Reshaping a minibinder against an ascorbate-specific PTS EIIA component

The target is the ascorbate-specific PTS system EIIA component from the Terrabacteria group, or possibly one domain of it: MLLRDIYEQNHYAFVKTPMTWEESIRECCKPLEADGTVNPEYADDIIECIKKYGPYIVIVPNVAMPHSTARIGSNGKTAIGFMHSDVPVNFEDGDEEKQVKTFFTLSATDQEAHLKNMQMLVQVLMNQEVLERLKNIQSPEELLEIDKLISE

The starting binder has 72 residues: MEKLLIIMREFLKMLSKRVGNSEAAKQILKRAEYLINRFADSDDDDDDDDGDELFFEIDFVMPKLISAIMNR

Folding the sequences together gives this model.
């Protein structure tokens, strides 16, 4: 369901080239900016929060959950976006636990929707088979196949 | 506001099932429980912005609980 919605809404990006962490935040937001799901300032808000609080969006090794802490619930639509990077993005030099290839961008219209997004995403994060498949994903069509593993 | 509290408690309940024997996760769970209970009490108090600050702290602590559970 989660990954199918991402695929059907075109809320995904696949990047093959190296990125700075700032570039990765802008890229993971672009699919959501394209249809008005996130505000145009959302990527800037996230970047400012990371500069202020550190890389709080890195939840577990290899997975980041970009979201703003300053404007929770201010976006136009509630959705989760997905980005895969072929080259790991370093959020903190010298810390392998802060290297990320899998990005889940959170957008919500209110605080309730934001927490529900986090709950839904946790079910993905707790599924090691899904995480491994996402780490090695090569095409957006695989999102549909991997989604079937969550629906169980 | 009641709906938000219900969601917070359901989220915490879901994570609590995964804590196992990790002392780091147990300590973060206790902190999350404390913050959610304070959030519930702030909803009964006057109309100050304490609820927004508590929500920020809850939103900040829940990913840390997830991380502690996943890293065991």
């Amino acid at each position: 369901m989660l990954l199918r919605d991402i695929y059907e809404q075109n809320h995904y990006a696949f990047v093959k080239t190296p990125m700075t962490w700032e570039e990765s935040i802008r890229e993971c937001c672009k699919p959501l900016e394209a249809d008005g799901t996130v505000n145009p300032e959302y990527a800037d808000d996230i970047i400012e929060c990371i500069k202020k609080y550190g890389p709080y969006i890195v939840i577990v090794p290899n997975v980041a959950m970009p979201h703003s802490t300053a404007r929770i619930g201010s976006n136009g639509k509630t959705a989760i976006g997905f980005m895969h990077s072929d080259v790991p993005v370093n959020f903190e030099d010298g810390d392998e636990e802060k290297q990320v290839k899998t990005f889940f961008t959170l957008s919500a219209t209110d605080q309730e929707a934001h927490l529900k997004n986090m709950q839904m995403l946790v079910q993905v994060l707790m599924n090691q088979e899904v995480l491994e498949r996402l780490k090695n994903i090569q095409s957006p069509e695989e999102l549909l196949e991997i989604d079937k593993l969550i629906s169980e | 506001m009641e709906k938000l509290l219900i969601i917070m408690r359901e989220f915490l309940k879901m994570l609590s099932k995964r804590v196992g024997n990790s002392e780091a996760a147990k300590q973060i769970l206790k902190r999350a429980e404390y913050l959610i209970n304070r959030f519930a009490d702030s909803d009964d108090d006057d109309d100050d912005d304490d609820g927004d600050e508590l929500f920020f702290e809850i939103d900040f602590v829940m990913p840390k609980l997830i991380s502690a559970i996943m890293n065991r």

The site combines a largely helical stretch of the target, from Q111 to M126, with Y53 and loop residues including Y56, I59, H67, T69 and I72. Binder helix 1 lies along the helical stretch, while helix 3 reaches both it and the loops. All structures and effects on binding here are computed, judged from a model's rating of the interface rather than measured. Each round starts from the best design so far, called the parent sequence, and is compared with it.

Round 1. Problem: What follows from I to L at position 7 and M to I at position 14 in helix 1, with M to F at position 70 in helix 3? Solution: The predicted effect is negative. L7 gains a backbone hydrogen bond to target Q119 but leaves L115, and I14 loses target Q119 and V122. F70 trades target V60 for V122. Lost packing may outweigh the additions, though no substitution can be singled out.

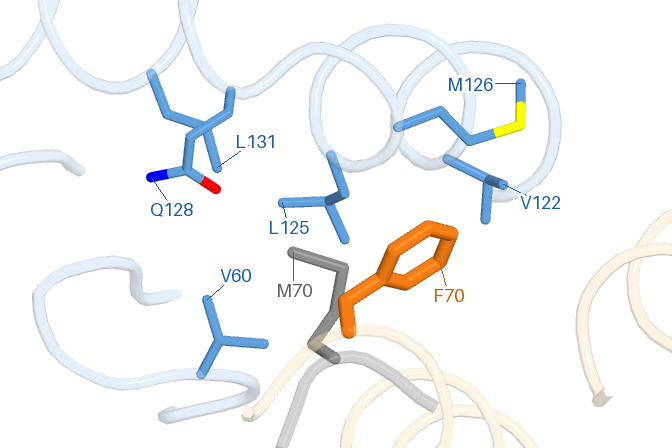
M to F at position 70 near target V60, V122, L125 and M126, with the old side chain gray, the new one orange and target residues blue. Dashes in these pictures mark polar contacts in a single prediction; the text follows the consensus of the predictions, so the two can differ.

Round 2. Problem: Binder D59, in helix 3, hydrogen-bonds to target H114. What does D to R at position 59 do? Solution: It brings a large predicted loss. The model can no longer place the binder reliably. A long, positive side chain probably cannot stand in for a short, negative hydrogen-bond acceptor beside this histidine.

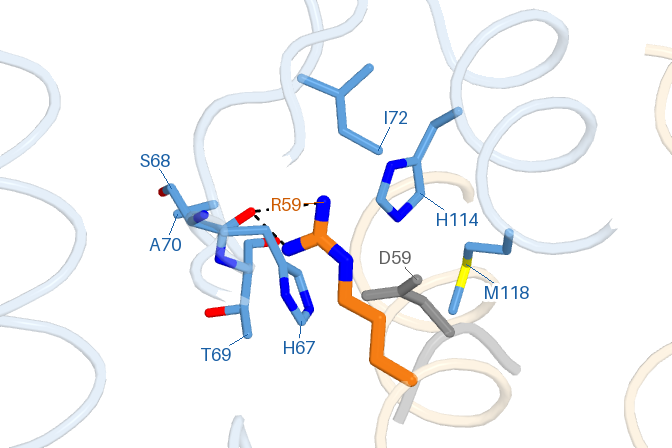
D to R at position 59, with target H67, T69 and H114.

Round 3. Problem: How does L to Q at position 4, early in helix 1, fare? Solution: It ranks worse. L4 rests against target Q111, E112 and L115; glutamine adds a hydrogen bond to Q111 but gives up E112. Binder L15 also leaves target V122. The new bond may not repay the cost of taking a polar amide out of water.

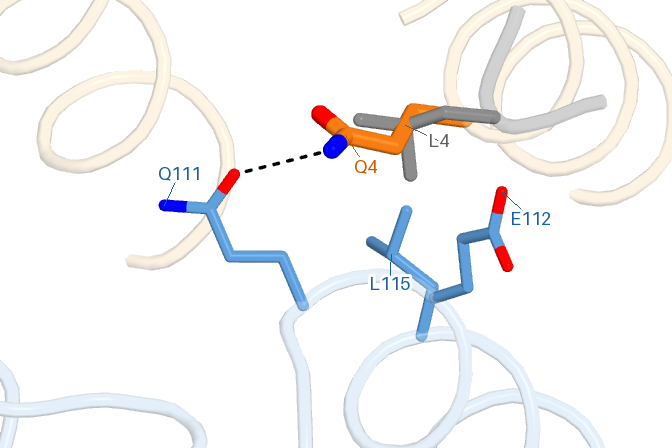
L to Q at position 4, with target Q111, E112 and L115.

Round 4. Problem: What about L to F at position 4, together with P to F at position 63 and S to N at position 67 in helix 3? Solution: The set is expected to hurt. F4 and N67 keep their predecessors' partners, and F63 additionally reaches target I57, M65 and H67. Elsewhere, binder M14, L15 and F55 lose contacts along the target's helical stretch, suggesting that the added bulk shifts the fit.

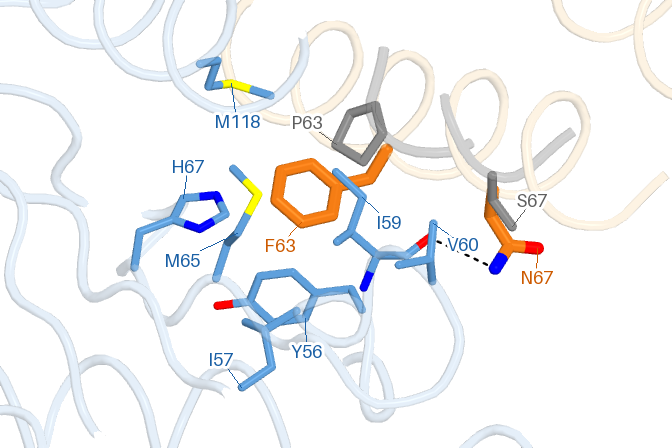
P to F at position 63 and S to N at position 67, with target I57, I59, M65 and H67.

Round 5. Problem: Take K to R at position 3 in helix 1, with D to N at position 52 and F to L at position 60 in helix 3. What happens? Solution: There is a predicted gain, and this becomes the parent sequence. R3 forms a salt bridge with target E112, which lysine only grazes. N52 stays marginal, while L60 keeps target Y56 and adds T69. Binder D59 gains a hydrogen bond to target T69, although binder S67 loses its bond to target I59. Either the charge pair or the smaller leucine could be responsible.

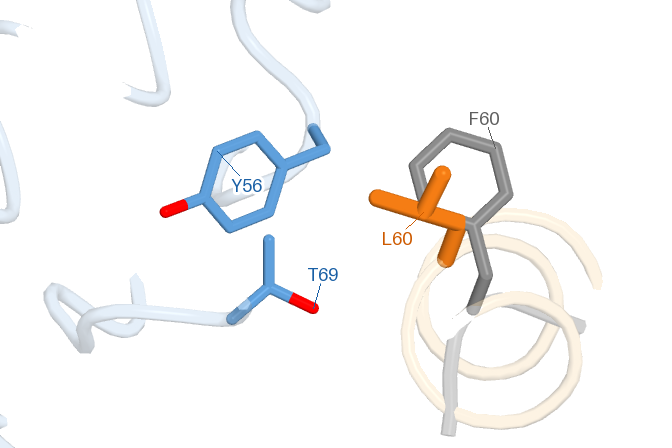
F to L at position 60, with target Y56 and T69.

Round 6. Problem: Binder F56, in helix 3, lies against target Y53 and T69. What comes of F to T at position 56? Solution: The predicted effect is positive, and T56 is carried forward. Threonine keeps both partners and hydrogen-bonds to the backbone of target T69, while binder L60 now reaches target Y53. A small side chain with a hydroxyl seems to suit this loop better than a ring.

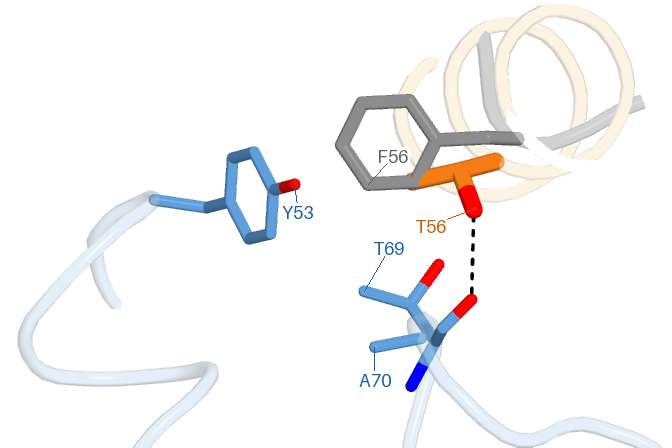
F to T at position 56, with target Y53, T69 and A70.

Round 7. Problem: What does M to T at position 14 do in helix 1? Solution: It is predicted to be neutral, so the parent sequence stays. Threonine loses methionine's contacts with target Q119 and V122, while binder L4 and M62 pick up target L115 and M118, respectively. Either these compensate or the lost packing matters little.

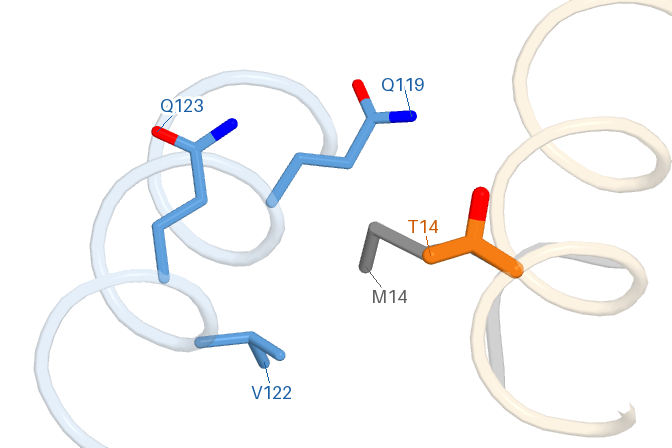
M to T at position 14, with target Q119, V122 and Q123.

Round 8. Problem: One turn away, how does F to M at position 11 fare? Solution: It ranks about the same and is not kept. Methionine holds target M118 and Q119 but not V122. A flexible hydrophobic chain apparently does most of the ring's work.

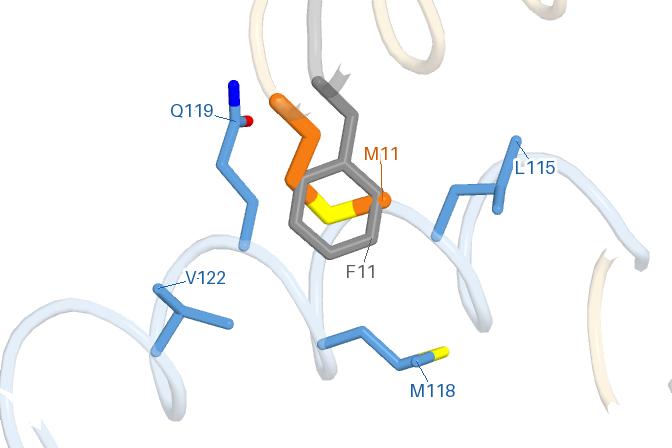
F to M at position 11, with target M118, Q119 and V122.

Round 9. Problem: What results from R to I at position 18 in helix 1, with F to Y at position 55 and N to Y at position 71 in helix 3? Solution: The predicted effect is strongly negative. I18 still meets target M126, and Y71 settles against target V60 and P61. Y55 trades target L115 for H114 and hydrogen-bonds to the Q111 backbone, while binder I69 leaves target M126. These contacts do not explain so large a drop.

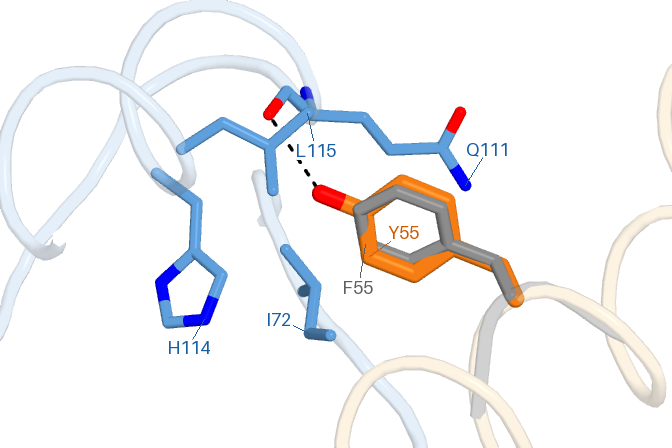
F to Y at position 55, with target I72, Q111, H114 and L115.

Round 10. Problem: Consider E to F at position 10 in helix 1, with D to E at position 59 and L to I at position 60. Where does this rank? Solution: It ranks far worse, with no dependable placement of the binder. In the parent sequence, E10 is peripheral, D59 hydrogen-bonds to target H67, T69 and H114, and L60 touches target Y53, Y56 and T69. Disturbing these neighbours together is a plausible cause, but F10 cannot be excluded.

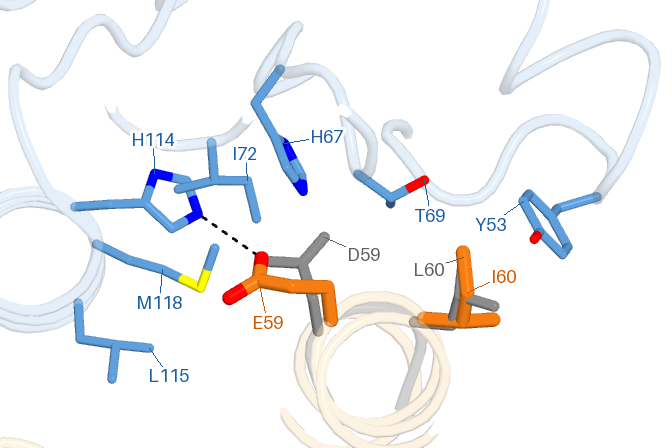
D to E at position 59 and L to I at position 60, with target Y53, H67, T69 and H114.

Round 11. Problem: What about R to N at position 3, with L to Y at position 60 and M to R at position 62 in helix 3? Solution: A large predicted loss follows, and the modelled arrangement is too uncertain to read new contacts. Asparagine cannot keep the salt bridge to target E112, tyrosine adds bulk, and arginine brings charge near hydrophobic target M118. Any of these might contribute.

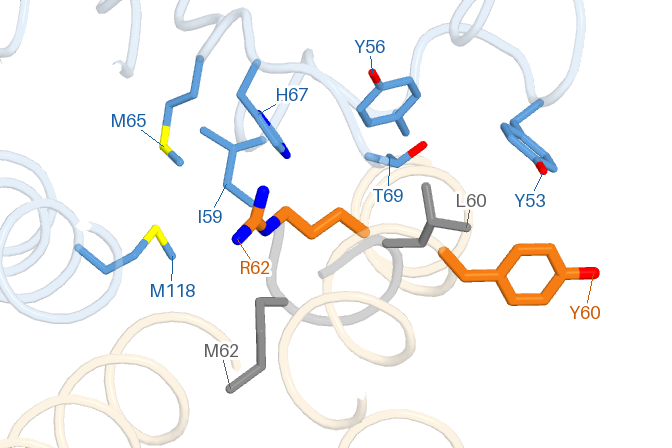
L to Y at position 60 and M to R at position 62, with target Y53, Y56, T69 and M118.

Round 12. Problem: What is the effect of P to I at position 63, within helix 3? Solution: It is predicted to be beneficial and joins the parent sequence. Proline touches target Y56 and M65, isoleucine only Y56, so contacts do not explain the gain. Proline lacks the backbone NH used in helical hydrogen bonding, and replacing it may steady the helix without the bulk of the phenylalanine in round 4.

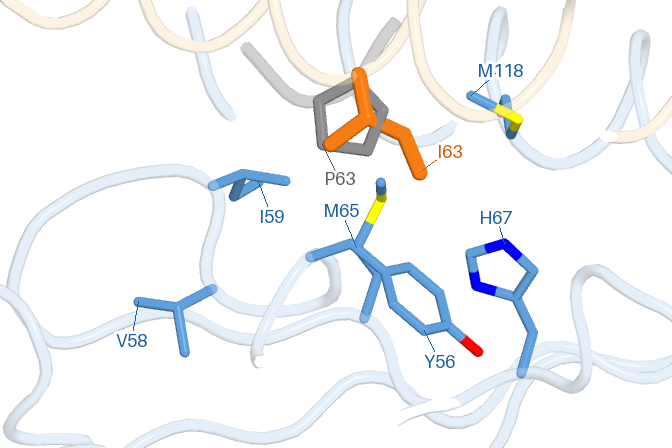
P to I at position 63, with target Y56, I59 and M65.

Round 13. Problem: How do I to R at position 7, F to M at position 11 and, in helix 2, A to R at position 24 fare together? Solution: There is little predicted change, and none is kept. R7 retains isoleucine's partners and adds a salt bridge to target E112 and a hydrogen bond to Q119, but sits near the target's positive K116. M11 loses target V122, and R24 has no lasting target contact. Gains and costs may cancel.

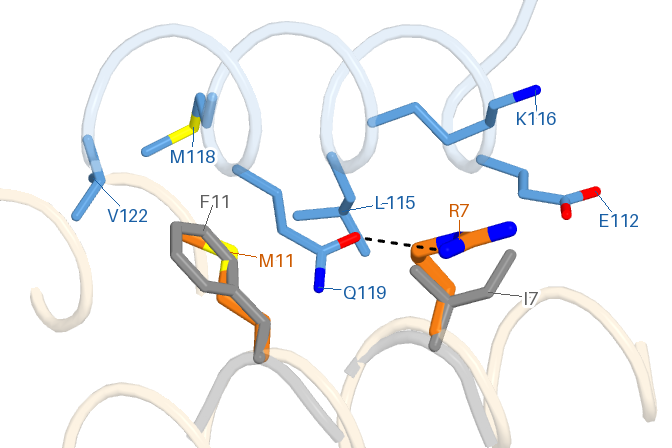
I to R at position 7 and F to M at position 11, with target E112, K116, Q119 and V122.

Round 14. Problem: What if I to R at position 7 comes with M to F at position 14 and, in a loop, S to M at position 42? Solution: This set is expected to help and becomes the parent sequence. R7 lies along target E112, L115 and K116, now without the salt bridge. F14 keeps methionine's partners, target Q119, V122 and Q123, and M42 does not engage the target steadily. Binder F11 gains target L115, and binder I66 gains target I59 and M118. Closer hydrophobic packing may explain the result, but no substitution is isolated.

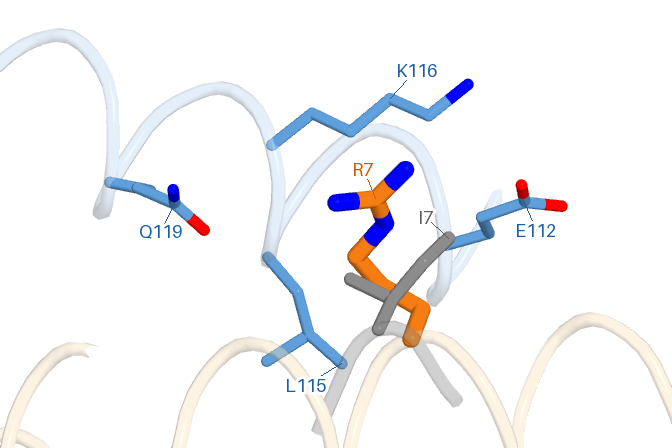
I to R at position 7, with target E112, L115 and K116.

Round 15. Problem: What follows from I to A at position 6 and F to M at position 11 in helix 1, with K to E at position 64 in helix 3? Solution: The set is predicted to be neutral and is not adopted. Positions 6 and 64 have no stable target contact before or after. M11 keeps target L115 and M118 while losing Q119, again suggesting tolerance for methionine.

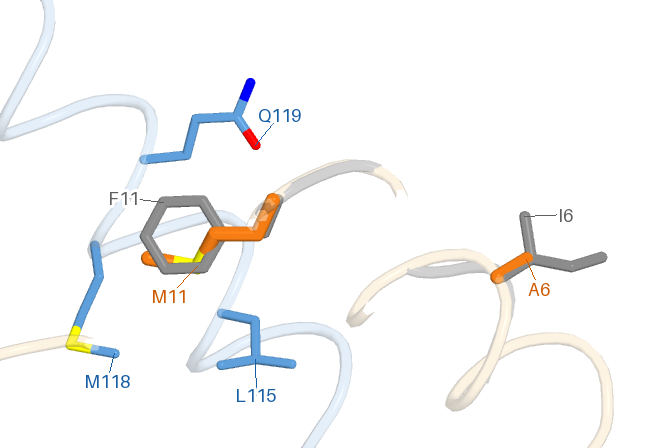
F to M at position 11 and I to A at position 6, with target L115, M118 and Q119.

Round 16. Problem: What does L to Y at position 60 do alone? Solution: It is predicted to be deleterious. Tyrosine keeps target Y56 but loses Y53 and T69, and binder D59 loses its hydrogen bond to target T69. Binder T56 and I63 also shed packing. Like the original phenylalanine, this ring seems to fit less well than leucine.

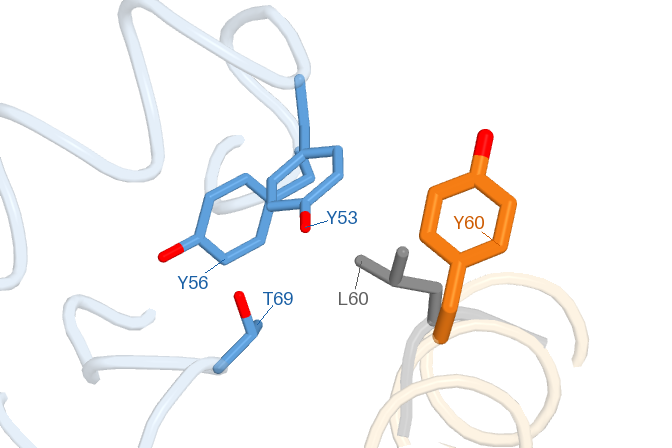
L to Y at position 60, with target Y53, Y56 and T69.

Round 17. Problem: How about R to K at position 3, R to M at position 7 and, in helix 3, I to L at position 66? Solution: The design ranks worse. K3 touches target E112 without a salt bridge, M7 keeps arginine's packing partners, and L66 trades target I59 and M118 for L125. Removing the like charge near target K116 apparently does not offset the losses, whose separate costs are unknown.

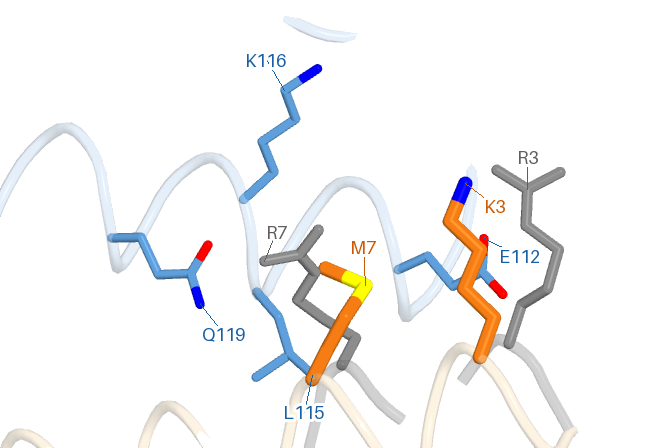
R to M at position 7 and R to K at position 3, with target E112, L115 and K116.

Round 18. Problem: What does D to E at position 59 do alone? Solution: The result is a predicted loss. Glutamate keeps the hydrogen bonds to target H67, T69 and H114 and adds packing against H67 and M118, while binder I66 loses target M118. Since the charge is unchanged, the extra length may be crowding the site.

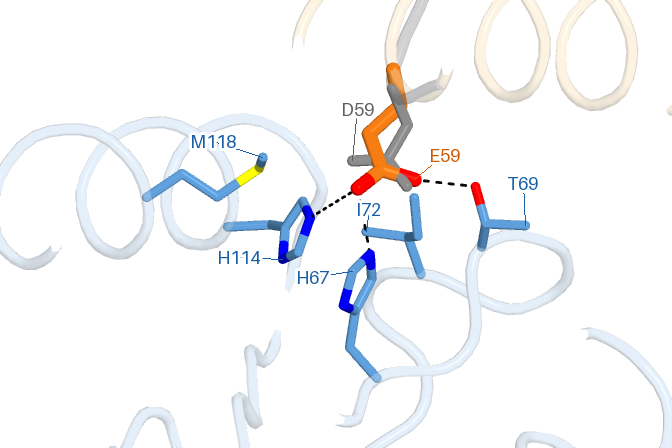
D to E at position 59, with target H67, T69, H114 and M118.

The best design is the one from round 14, which ranks far better than the start and has a confidently predicted interface: MERLLIRMREFLKFLSKRVGNSEAAKQILKRAEYLINRFADMDDDDDDDDGNELFTEIDLVMIKLISAIMNR

It carries R3, N52 and L60 from round 5, T56 from round 6, I63 from round 12, and R7, F14 and M42 from round 14.

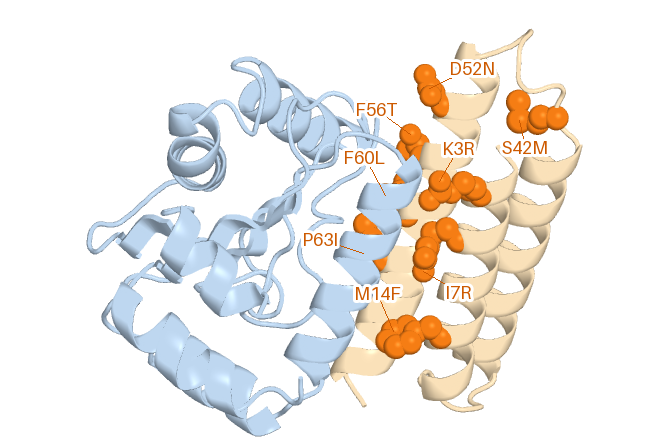
The final complex, with the target pale blue, the binder pale orange and side chains that differ from the start as orange spheres.

What does this target want from a binder? In helix 3, the predictions favor compact side chains facing the target loops: aspartate at position 59 to hydrogen-bond with target H67, T69 and H114, threonine at 56 for the target T69 backbone, leucine at 60 against the target tyrosines, and isoleucine over proline at 63. Binder F55, I66 and M70 supply hydrophobic packing around them, although these were varied only in combination.

In helix 1, the predictions favor leucine at position 4 and accept phenylalanine or methionine at 11. Arginine at 3, paired with target E112, is supported only as part of a set, as are R7 and F14, and position 14 also tolerates threonine. The predictions argue against longer or positive side chains at 59, aromatic rings at 60 and glutamine at 4, and against assuming that an added hydrogen bond or contact makes a better design.